# A minibinder for a Streptomyces kinase

The target is a kinase from Streptomyces, and the sequence shown may be one domain of it.

Target sequence: MAVVAGAGGGPDVAVLVGLQAAGKSTFYAQCLSDRYELVSKDLFPRGARNKQARQMRLVAEHLAAGRAVAVDNTNPSPQEWGPLVEAAHAHGATATAYWFPPDVAGSLRRNAAREGRDRVPDVGVLATCERLRRPSAADGFDAVHEVRFDGRGGFTVRP

Starting binder, 63 residues: MSEFSEEERKLMEELLEYARRRGVDDEDIEDLEGALKYYLRRGKDKEEMIKDFEELVRWLLGE

Folding the sequences together gives this model.
């Protein structure tokens, strides 16, 4: 069965939530990319200003065009996901959280294997972990899924 | 009751203001603050904290 776009037949905003190197971008590529446009602050120039405003404009543009959108950032807390939930609902869309449970050692290991500037300093991963919260229906999400590596290059997704 | 001492709060304010002067965007300041709190909560060495803070600032600026 296809994932249902918004309660009123509108699109979905998929909010990926988790540490750096938790598998979010791979999950998007494997599981969401055929149905969801991608918005990620990592695609903006590092050092760019007003990244939040750019993100929200892109999200709004996709939703206005009836397109589902996945937001691929760490999105660690209500401060980050709150505006996304609000934007989804303002456009008649649903908001779906994809929660990547923290595996700090795994994230540090995978991040350390990254080349050059793609590698976040370890303190960045640890700082994100300090802020990271599990999203819930109380946060306004219409659905929350837990995503884990399946050990075979893919993912399990649980409601 | 304050989680951090006056000295700790002042140090954090000074480091974050330094990052703002370097041009770090407001939304990235929260990641920097999180990094400082991580070190202070665990009683880690302040010299190491400042070194790692500087590394993260340079990374955020694309340097």
């Amino acid at each position: 069965m296809a994932v249902v776009a918004g309660a009123g037949g509108g699109p979905d905003v998929a909010v990926l939530v988790g540490l750096q190197a938790a598998g979010k971008s791979t999950f998007y590529a494997q599981c969401l990319s055929d149905r969801y446009e991608l918005v990620s602050k990592d695609l903006f120039p590092r050092g760019a200003r007003n990244k939040q405003a750019r993100q929200m404009r892109l999200v709004a543009e996709h939703l206005a065009a009836g397109r589902a959108v996945a937001v691929d950032n760490t999105n660690p807390s209500p401060q980050e996901w709150g505006p996304l939930v609000e934007a989804a609902h303002a456009h008649g869309a649903t908001a779906t959280a994809y929660w990547f449970p923290p595996d700090v050692a795994g994230s540090l290991r995978r991040n350390a294997a990254r080349e050059g500037r793609d590698r976040v300093p370890d303190v960045g991963v640890l700082a994100t972990c300090e802020r990271l919260r599990r999203p819930s229906a109380a946060d306004g999400f219409d659905a929350v899924h837990e995503v884990r590596f399946d050990g075979r290059g893919g993912f399990t997704v649980r409601p | 009751m304050s989680e951090f001492s006056e000295e700790e709060r002042k140090l954090m304010e000074e480091l974050l203001e330094y990052a703002r002067r370097r041009g770090v965007d407001d939304e990235d300041i929260e990641d920097l603050e999180g990094a400082l709190k991580y070190y202070l909560r665990r009683g880690k060495d302040k010299e190491e904290m400042i070194k790692d803070f500087e590394e993260l600032v340079r990374w955020l600026l694309g340097e």

Structures and binding effects alike are computed rather than measured: the effects were predicted by scoring interfaces that were themselves generated by a model.

## Helix 3 against the target's P121–G124 stretch

Step 1 was L56R. L56 sits on helix 3 of the binder, where its nonpolar side chain rested against P121, V123 and G124 of the target. The substitution is predicted to be very harmful, and the starting design remained the current lead. With arginine at 56, the model no longer placed the binder on the target with any confidence, so there are no new contacts to read. The likely reason is polarity: a long, charged side chain replaced a nonpolar one that had been lying against a proline and a valine.

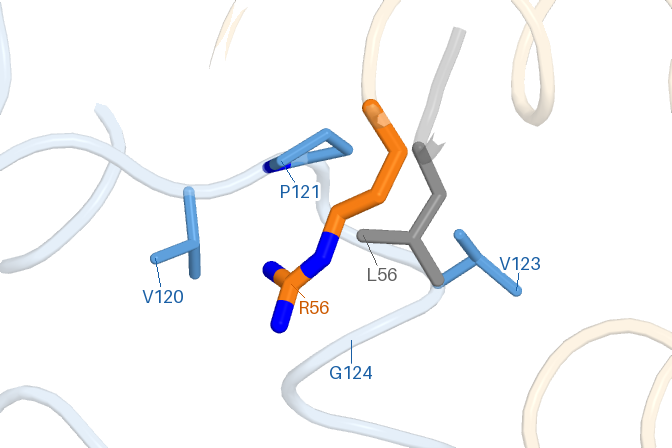
L56R, with target residues V120, P121, V123 and G124; the old side chain is gray, the new one orange and the target's residues blue. Dashes in these pictures mark polar contacts in a single prediction; some don't hold up in repeat predictions, and the text doesn't count them.

## The middle of helix 2

Step 2 was G34A, on helix 2. With no side chain to offer, G34 made only slight contact with the target's A127. Predicted binding is improved by a large margin, and G34A became part of the current lead. A34 lay against A127 and R131 of the target, and the binder's Y38 picked up a contact with the target's E130. A backbone hydrogen bond from the binder's G62 to R117 disappeared. The added methyl group probably helps by putting a small nonpolar surface where there had been none.

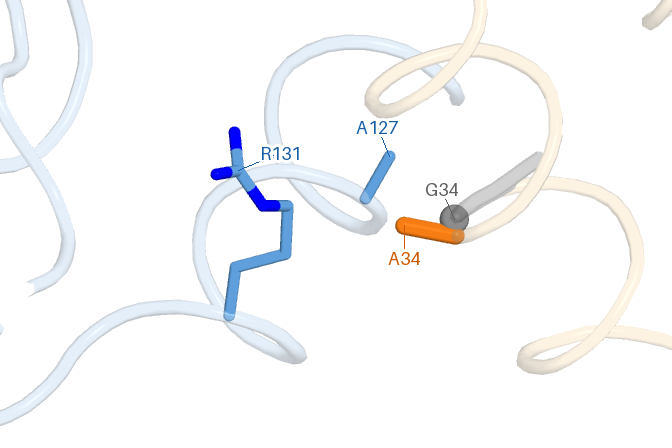
G34A, with target residues A127 and R131.

Step 3 was E30H, one helical turn before position 34. E30 hydrogen-bonded to the target's Q79 and rested against it, and it formed a salt bridge with R131. It also sat close to E80, which carries the same negative charge. The calculation puts the variant level with the current lead, which stayed as it was. H30 kept both contacts with Q79 but lost the salt bridge. One plausible reading is that losing the attraction to R131 was offset by relief from the repulsion near E80.

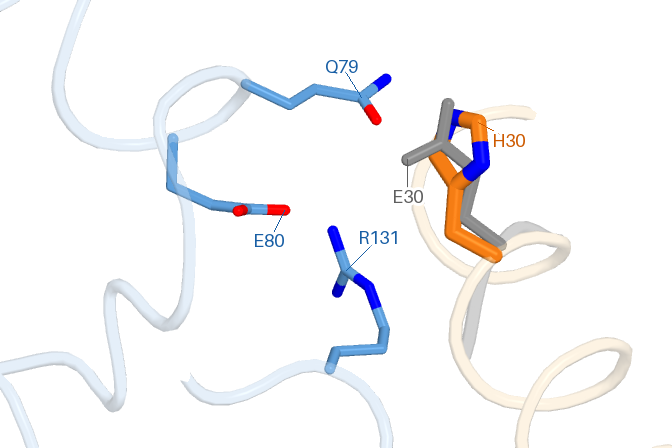
E30H, with target residues Q79, E80 and R131.

## The C-terminal end and position 52

Step 4 combined two substitutions, L61I and G62M, where helix 3 runs out into the C-terminal loop. L61 grazed the target's G47, and G62 came near R46 and G47 without much contact. Together the changes are predicted to be harmless, with no real gain or loss, and they were not carried forward. I61 had no lasting contact with the target, while M62 settled against R117. This edge of the interface may simply contribute little, though the pair cannot show what either change did alone.

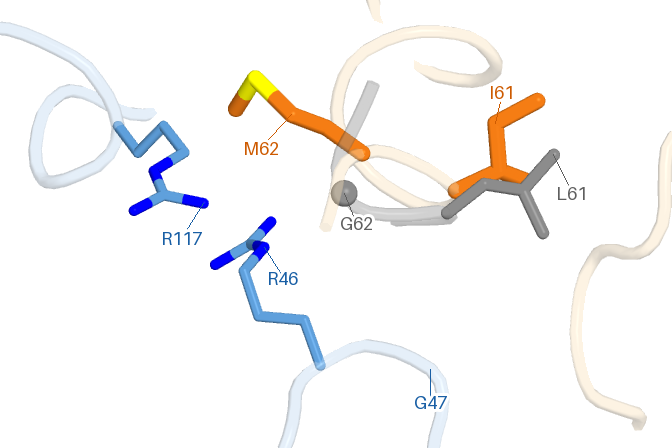
L61I and G62M, with target residues R46, G47 and R117.

Step 5 was D52E, on helix 3. D52 rested against the target's V123. Glutamate has the same charge and is longer by one methylene group. Even so, the substitution is strongly disfavored by the calculation, and the current lead was kept. The model gave no trustworthy placement for the variant. Since charge was conserved, the extra length is the natural suspect, but with no contacts to compare, that remains a guess.

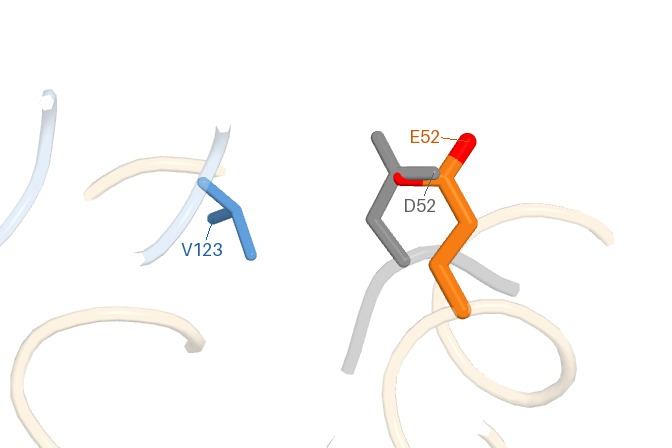
D52E, with target residue V123.

## Y38 and the far end of helix 3

Step 6 was Y38D. Y38, on helix 2, laid its aromatic ring against the target's L126 and also touched E130. The predicted effect is strongly negative, and tyrosine stayed in the current lead. The variant could not be docked with confidence. Aspartate is small and charged, so it probably cannot replace the broad, largely nonpolar surface that tyrosine offered to L126.

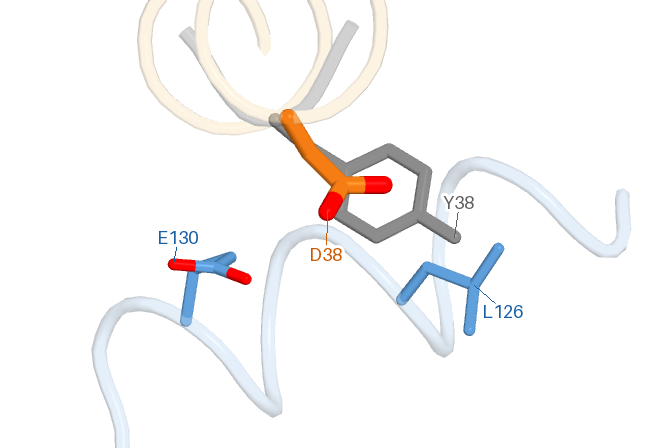
Y38D, with target residues L126 and E130.

Step 7 was L60V, near the end of helix 3. L60 made only slight contact with R46 and G47 of the target. Predicted binding is reduced, and the substitution was dropped. V60 gained a backbone-to-backbone hydrogen bond with G47, and the binder's D25 formed a salt bridge with R49. Against that, E27 lost its salt bridge with K41, E30 no longer rested against Q79, and D52 came away from V123. The losses elsewhere, especially the salt bridge, may outweigh the local gains.

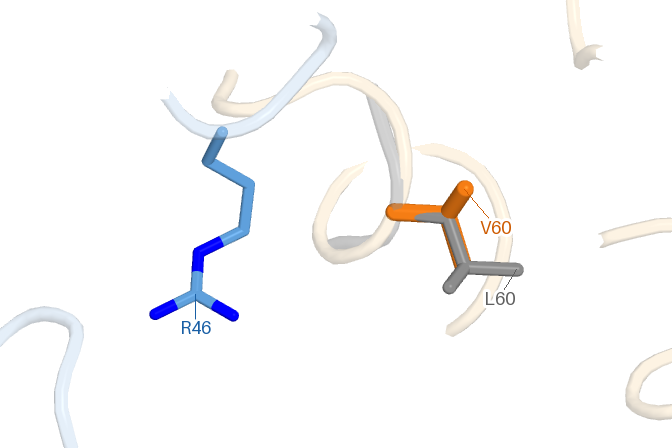
L60V, with target residue R46.

## Helix 2 beside the target's E130

Step 8 was Y38K, at the position already tried with aspartate. Y38 still lay against L126 and E130 in the current lead, and lysine brings a positive charge close to that glutamate. The calculation disfavors the change heavily, and the lead did not move. Again the model found no reliable pose. Both a negative and a positive side chain have now failed here in the predictions, which points to the missing aromatic surface rather than to the sign of the charge.

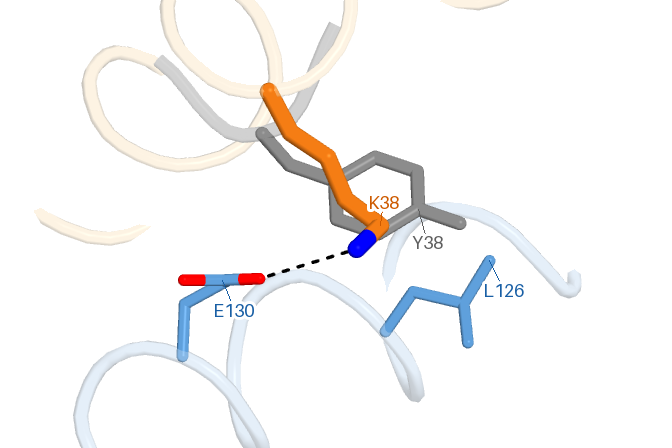
Y38K, with target residues L126 and E130.

Step 9 was K37I, the neighboring position on helix 2. K37 had no lasting contact with the target. The substitution is predicted to be helpful, and I37 entered the current lead. The new side chain rested against the target's E130. Isoleucine probably gains by covering the nonpolar part of that glutamate's side chain, a modest contact where there had been none.

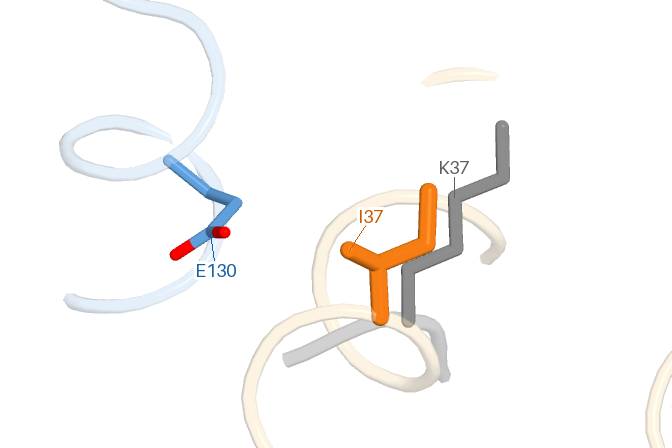
K37I, with target residue E130.

## The aromatic residue at position 59

Step 10 was W59Y, on helix 3. W59 sat against R46, V120 and P121 of the target. Its backbone hydrogen-bonded to R46, and its side chain hydrogen-bonded to the backbone of R119. Predicted binding is essentially unchanged, and tryptophan stayed in the lead. Y59 kept the backbone hydrogen bond and all three packing contacts but lost the bond to R119. Elsewhere, the binder's D25 moved against R49 and E27 against K51 and Q52, while L56 lost its contact with P121. Tyrosine is also aromatic, which likely explains why it held most of the same surface.

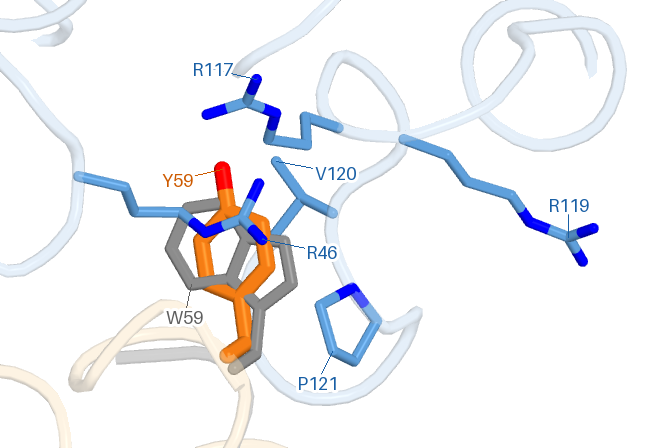
W59Y, with target residues R46, R117, R119, V120 and P121.

## Along helix 2, from position 28 to 38

Step 11 was D28Y, near the start of helix 2. D28 made no lasting contact with the target. The change is favored by the calculation, and Y28 joined the current lead. The new tyrosine only grazed the target's K51, while the binder's E27 came to rest against Q52. Tyrosine does offer more surface than aspartate, but contacts this slight explain the predicted gain only in part.

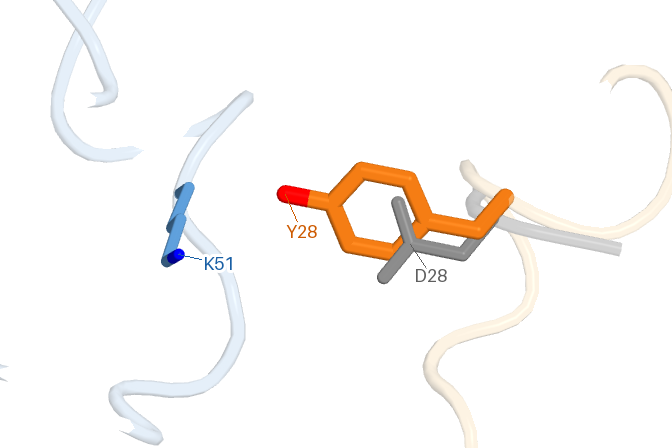
D28Y, with target residue K51.

Step 12 paired A34K with Y38K, which placed two lysines on the same face of helix 2. In the current lead, A34 lay against A127, E130 and R131, and Y38 against L126. The pair is predicted to be very harmful, and neither change was kept. No dependable placement came out of the model. Y38K had already failed by itself in an earlier lead, so losing the tyrosine could account for this result; what A34K added cannot be told from this step.

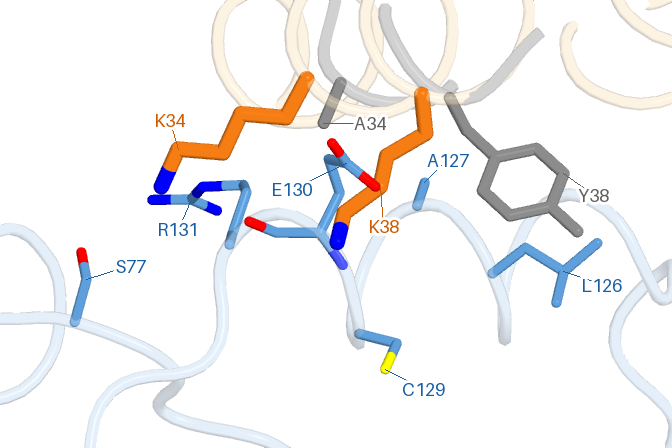
A34K and Y38K, laid onto the earlier design's pose, with target residues S77, L126, A127, C129, E130 and R131.

## Back to the binder's C-terminal half

Step 13 was G62Q, in the C-terminal loop. G62 had only slight contact with the target's R46. Predicted binding is reduced, and glycine was retained. Q62 touched R46 no more than glycine had, so the larger side chain earned nothing visible. The one recorded difference lay elsewhere: the binder's G23 lost its backbone hydrogen bond to R49. That may be part of the cost, but the contacts do not show why a change at 62 would cause it.

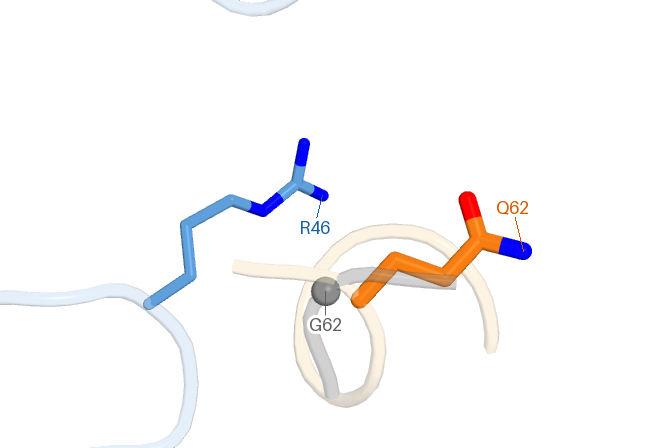
G62Q, with target residue R46.

Step 14 was E55V, on helix 3. E55 rested against the target's P121 and had no salt bridge there. The predicted effect is close to nil, and glutamate stayed in the lead. V55 kept the contact with P121, while E27 came away from Q52 and L56 from P121. Since proline is nonpolar, the contact probably never depended on the glutamate's charge, which would let valine stand in for it.

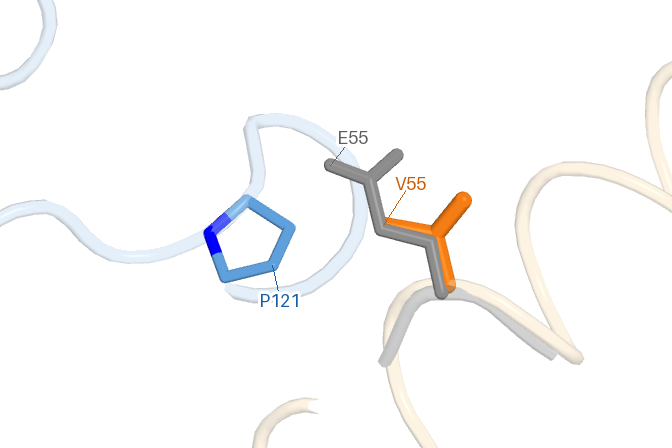
E55V, with target residue P121.

## Positions 30 and 35 together

Step 15 combined E30V and A35S, both on helix 2. E30 hydrogen-bonded to Q79, rested against it, and formed a salt bridge with R131. A35 made slight contact with V123 and A127 of the target. Predicted binding is improved, and both substitutions were carried into the current lead. V30 gave up the hydrogen bond and the salt bridge but lay against both Q79 and R131. S35 touched the same two residues as lightly as alanine had. Elsewhere, the binder's Y28 now rested fully against K51, and Y39 lost its contact with V123. Nonpolar contact from V30 may have made up for the lost polar ones, but the two changes were never separated, so neither can claim the gain.

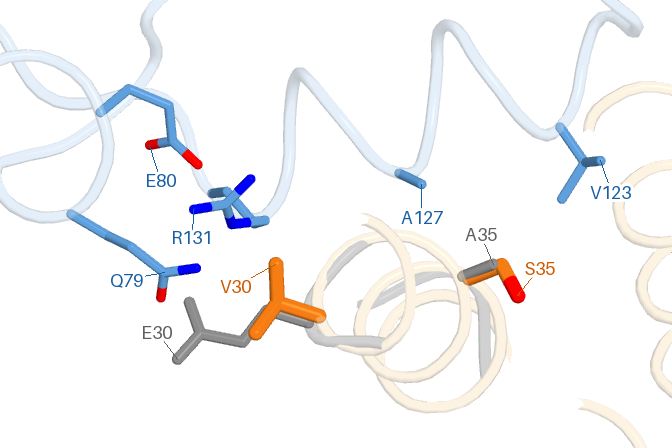
E30V and A35S, with target residues Q79, E80, V123, A127 and R131.

## Positions 52 and 34 revisited

Step 16 was D52E once more, now in the improved lead. D52 again rested against V123. The substitution is predicted to be harmful, though less severely than before, and aspartate was kept. This time the model did place the variant, and E52 held the same contact with V123. The listed contacts therefore do not explain the loss; the longer side chain may fit less comfortably.

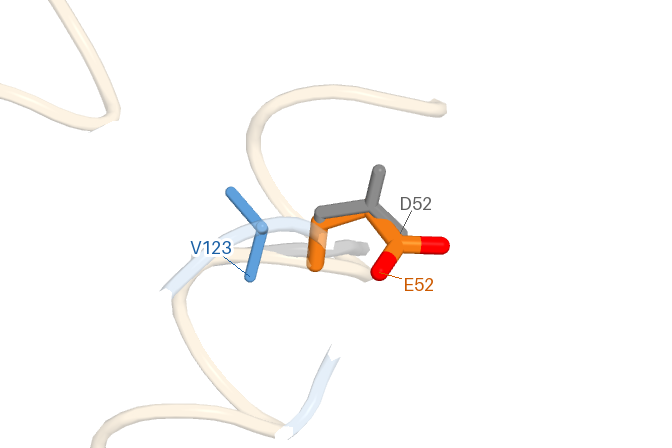
D52E in the later lead, with target residue V123.

Step 17 was A34K by itself. A34 lay against A127 and R131 of the target. The predicted effect is strongly negative, and alanine stayed. The model lost confidence in the binder's placement, as it had when this change was paired with Y38K. Lysine is much larger than alanine and carries the same positive charge as the nearby R131, so crowding, repulsion or both are likely.

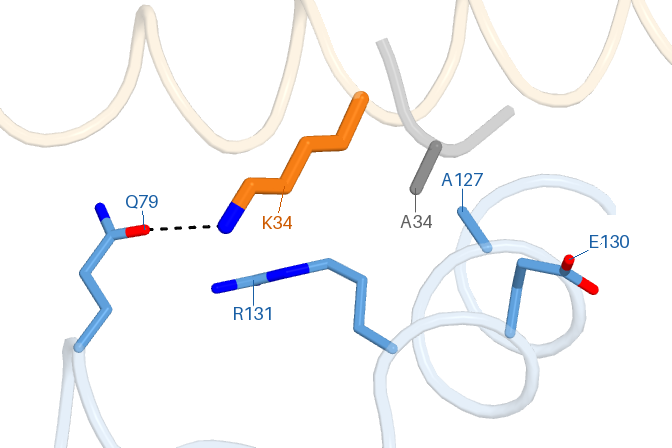
A34K, with target residues Q79, A127, E130 and R131.

The best design overall is the lead established at step 15. It differs from the start by D28Y, E30V, G34A, A35S and K37I, and is predicted to bind far better than the starting design.

Final binder: MSEFSEEERKLMEELLEYARRRGVDDEYIVDLEASLIYYLRRGKDKEEMIKDFEELVRWLLGE

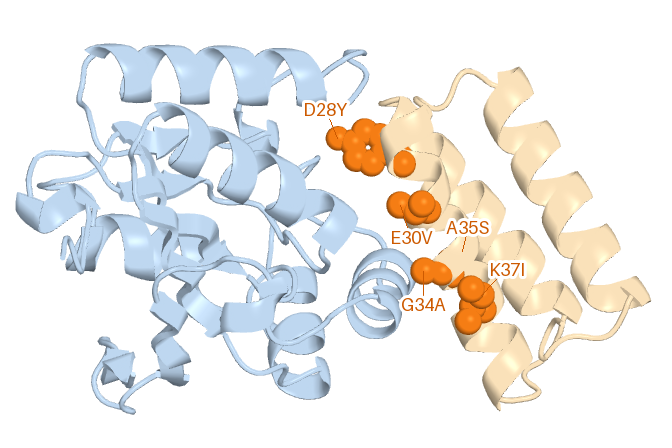
The whole final complex, with the target in pale blue, the binder in pale orange and the side chains that differ from the start as orange spheres.

## What this target wants from a binder

The predictions favor two binder helices gripping the target's 121–131 region, each with its own demands. On helix 2, position 38 wants tyrosine's aromatic surface against L126; aspartate and lysine both failed there. Position 34 wants something small and nonpolar beside A127 and R131: alanine was predicted to be much better than glycine, and lysine should be avoided. Isoleucine is favored at 37, against E130, and tyrosine at 28, near K51, though the contacts at 28 explain less of its benefit.

Position 30 is more tolerant. Histidine matched glutamate, and valine appeared in a predicted improvement, but only together with A35S, so its own value is unsettled.

On helix 3, position 56 favors leucine against P121, V123 and G124, and arginine is to be avoided. Position 52 favors aspartate over glutamate, a preference seen in two different leads without a clear cause in the contacts. Position 59 needs an aromatic residue as far as was tried, with tryptophan and tyrosine about equal. At 55, glutamate and valine were interchangeable. Leucine is preferred to valine at 60. At 62, glutamine was predicted to hurt, while methionine, tried only alongside L61I, made no difference.

The final model also shows charged pairs worth preserving: the binder's E27 with K41, D31 with R131, and R41 and R42 with E130. None of these four positions was varied, so their importance is inferred from the contacts alone.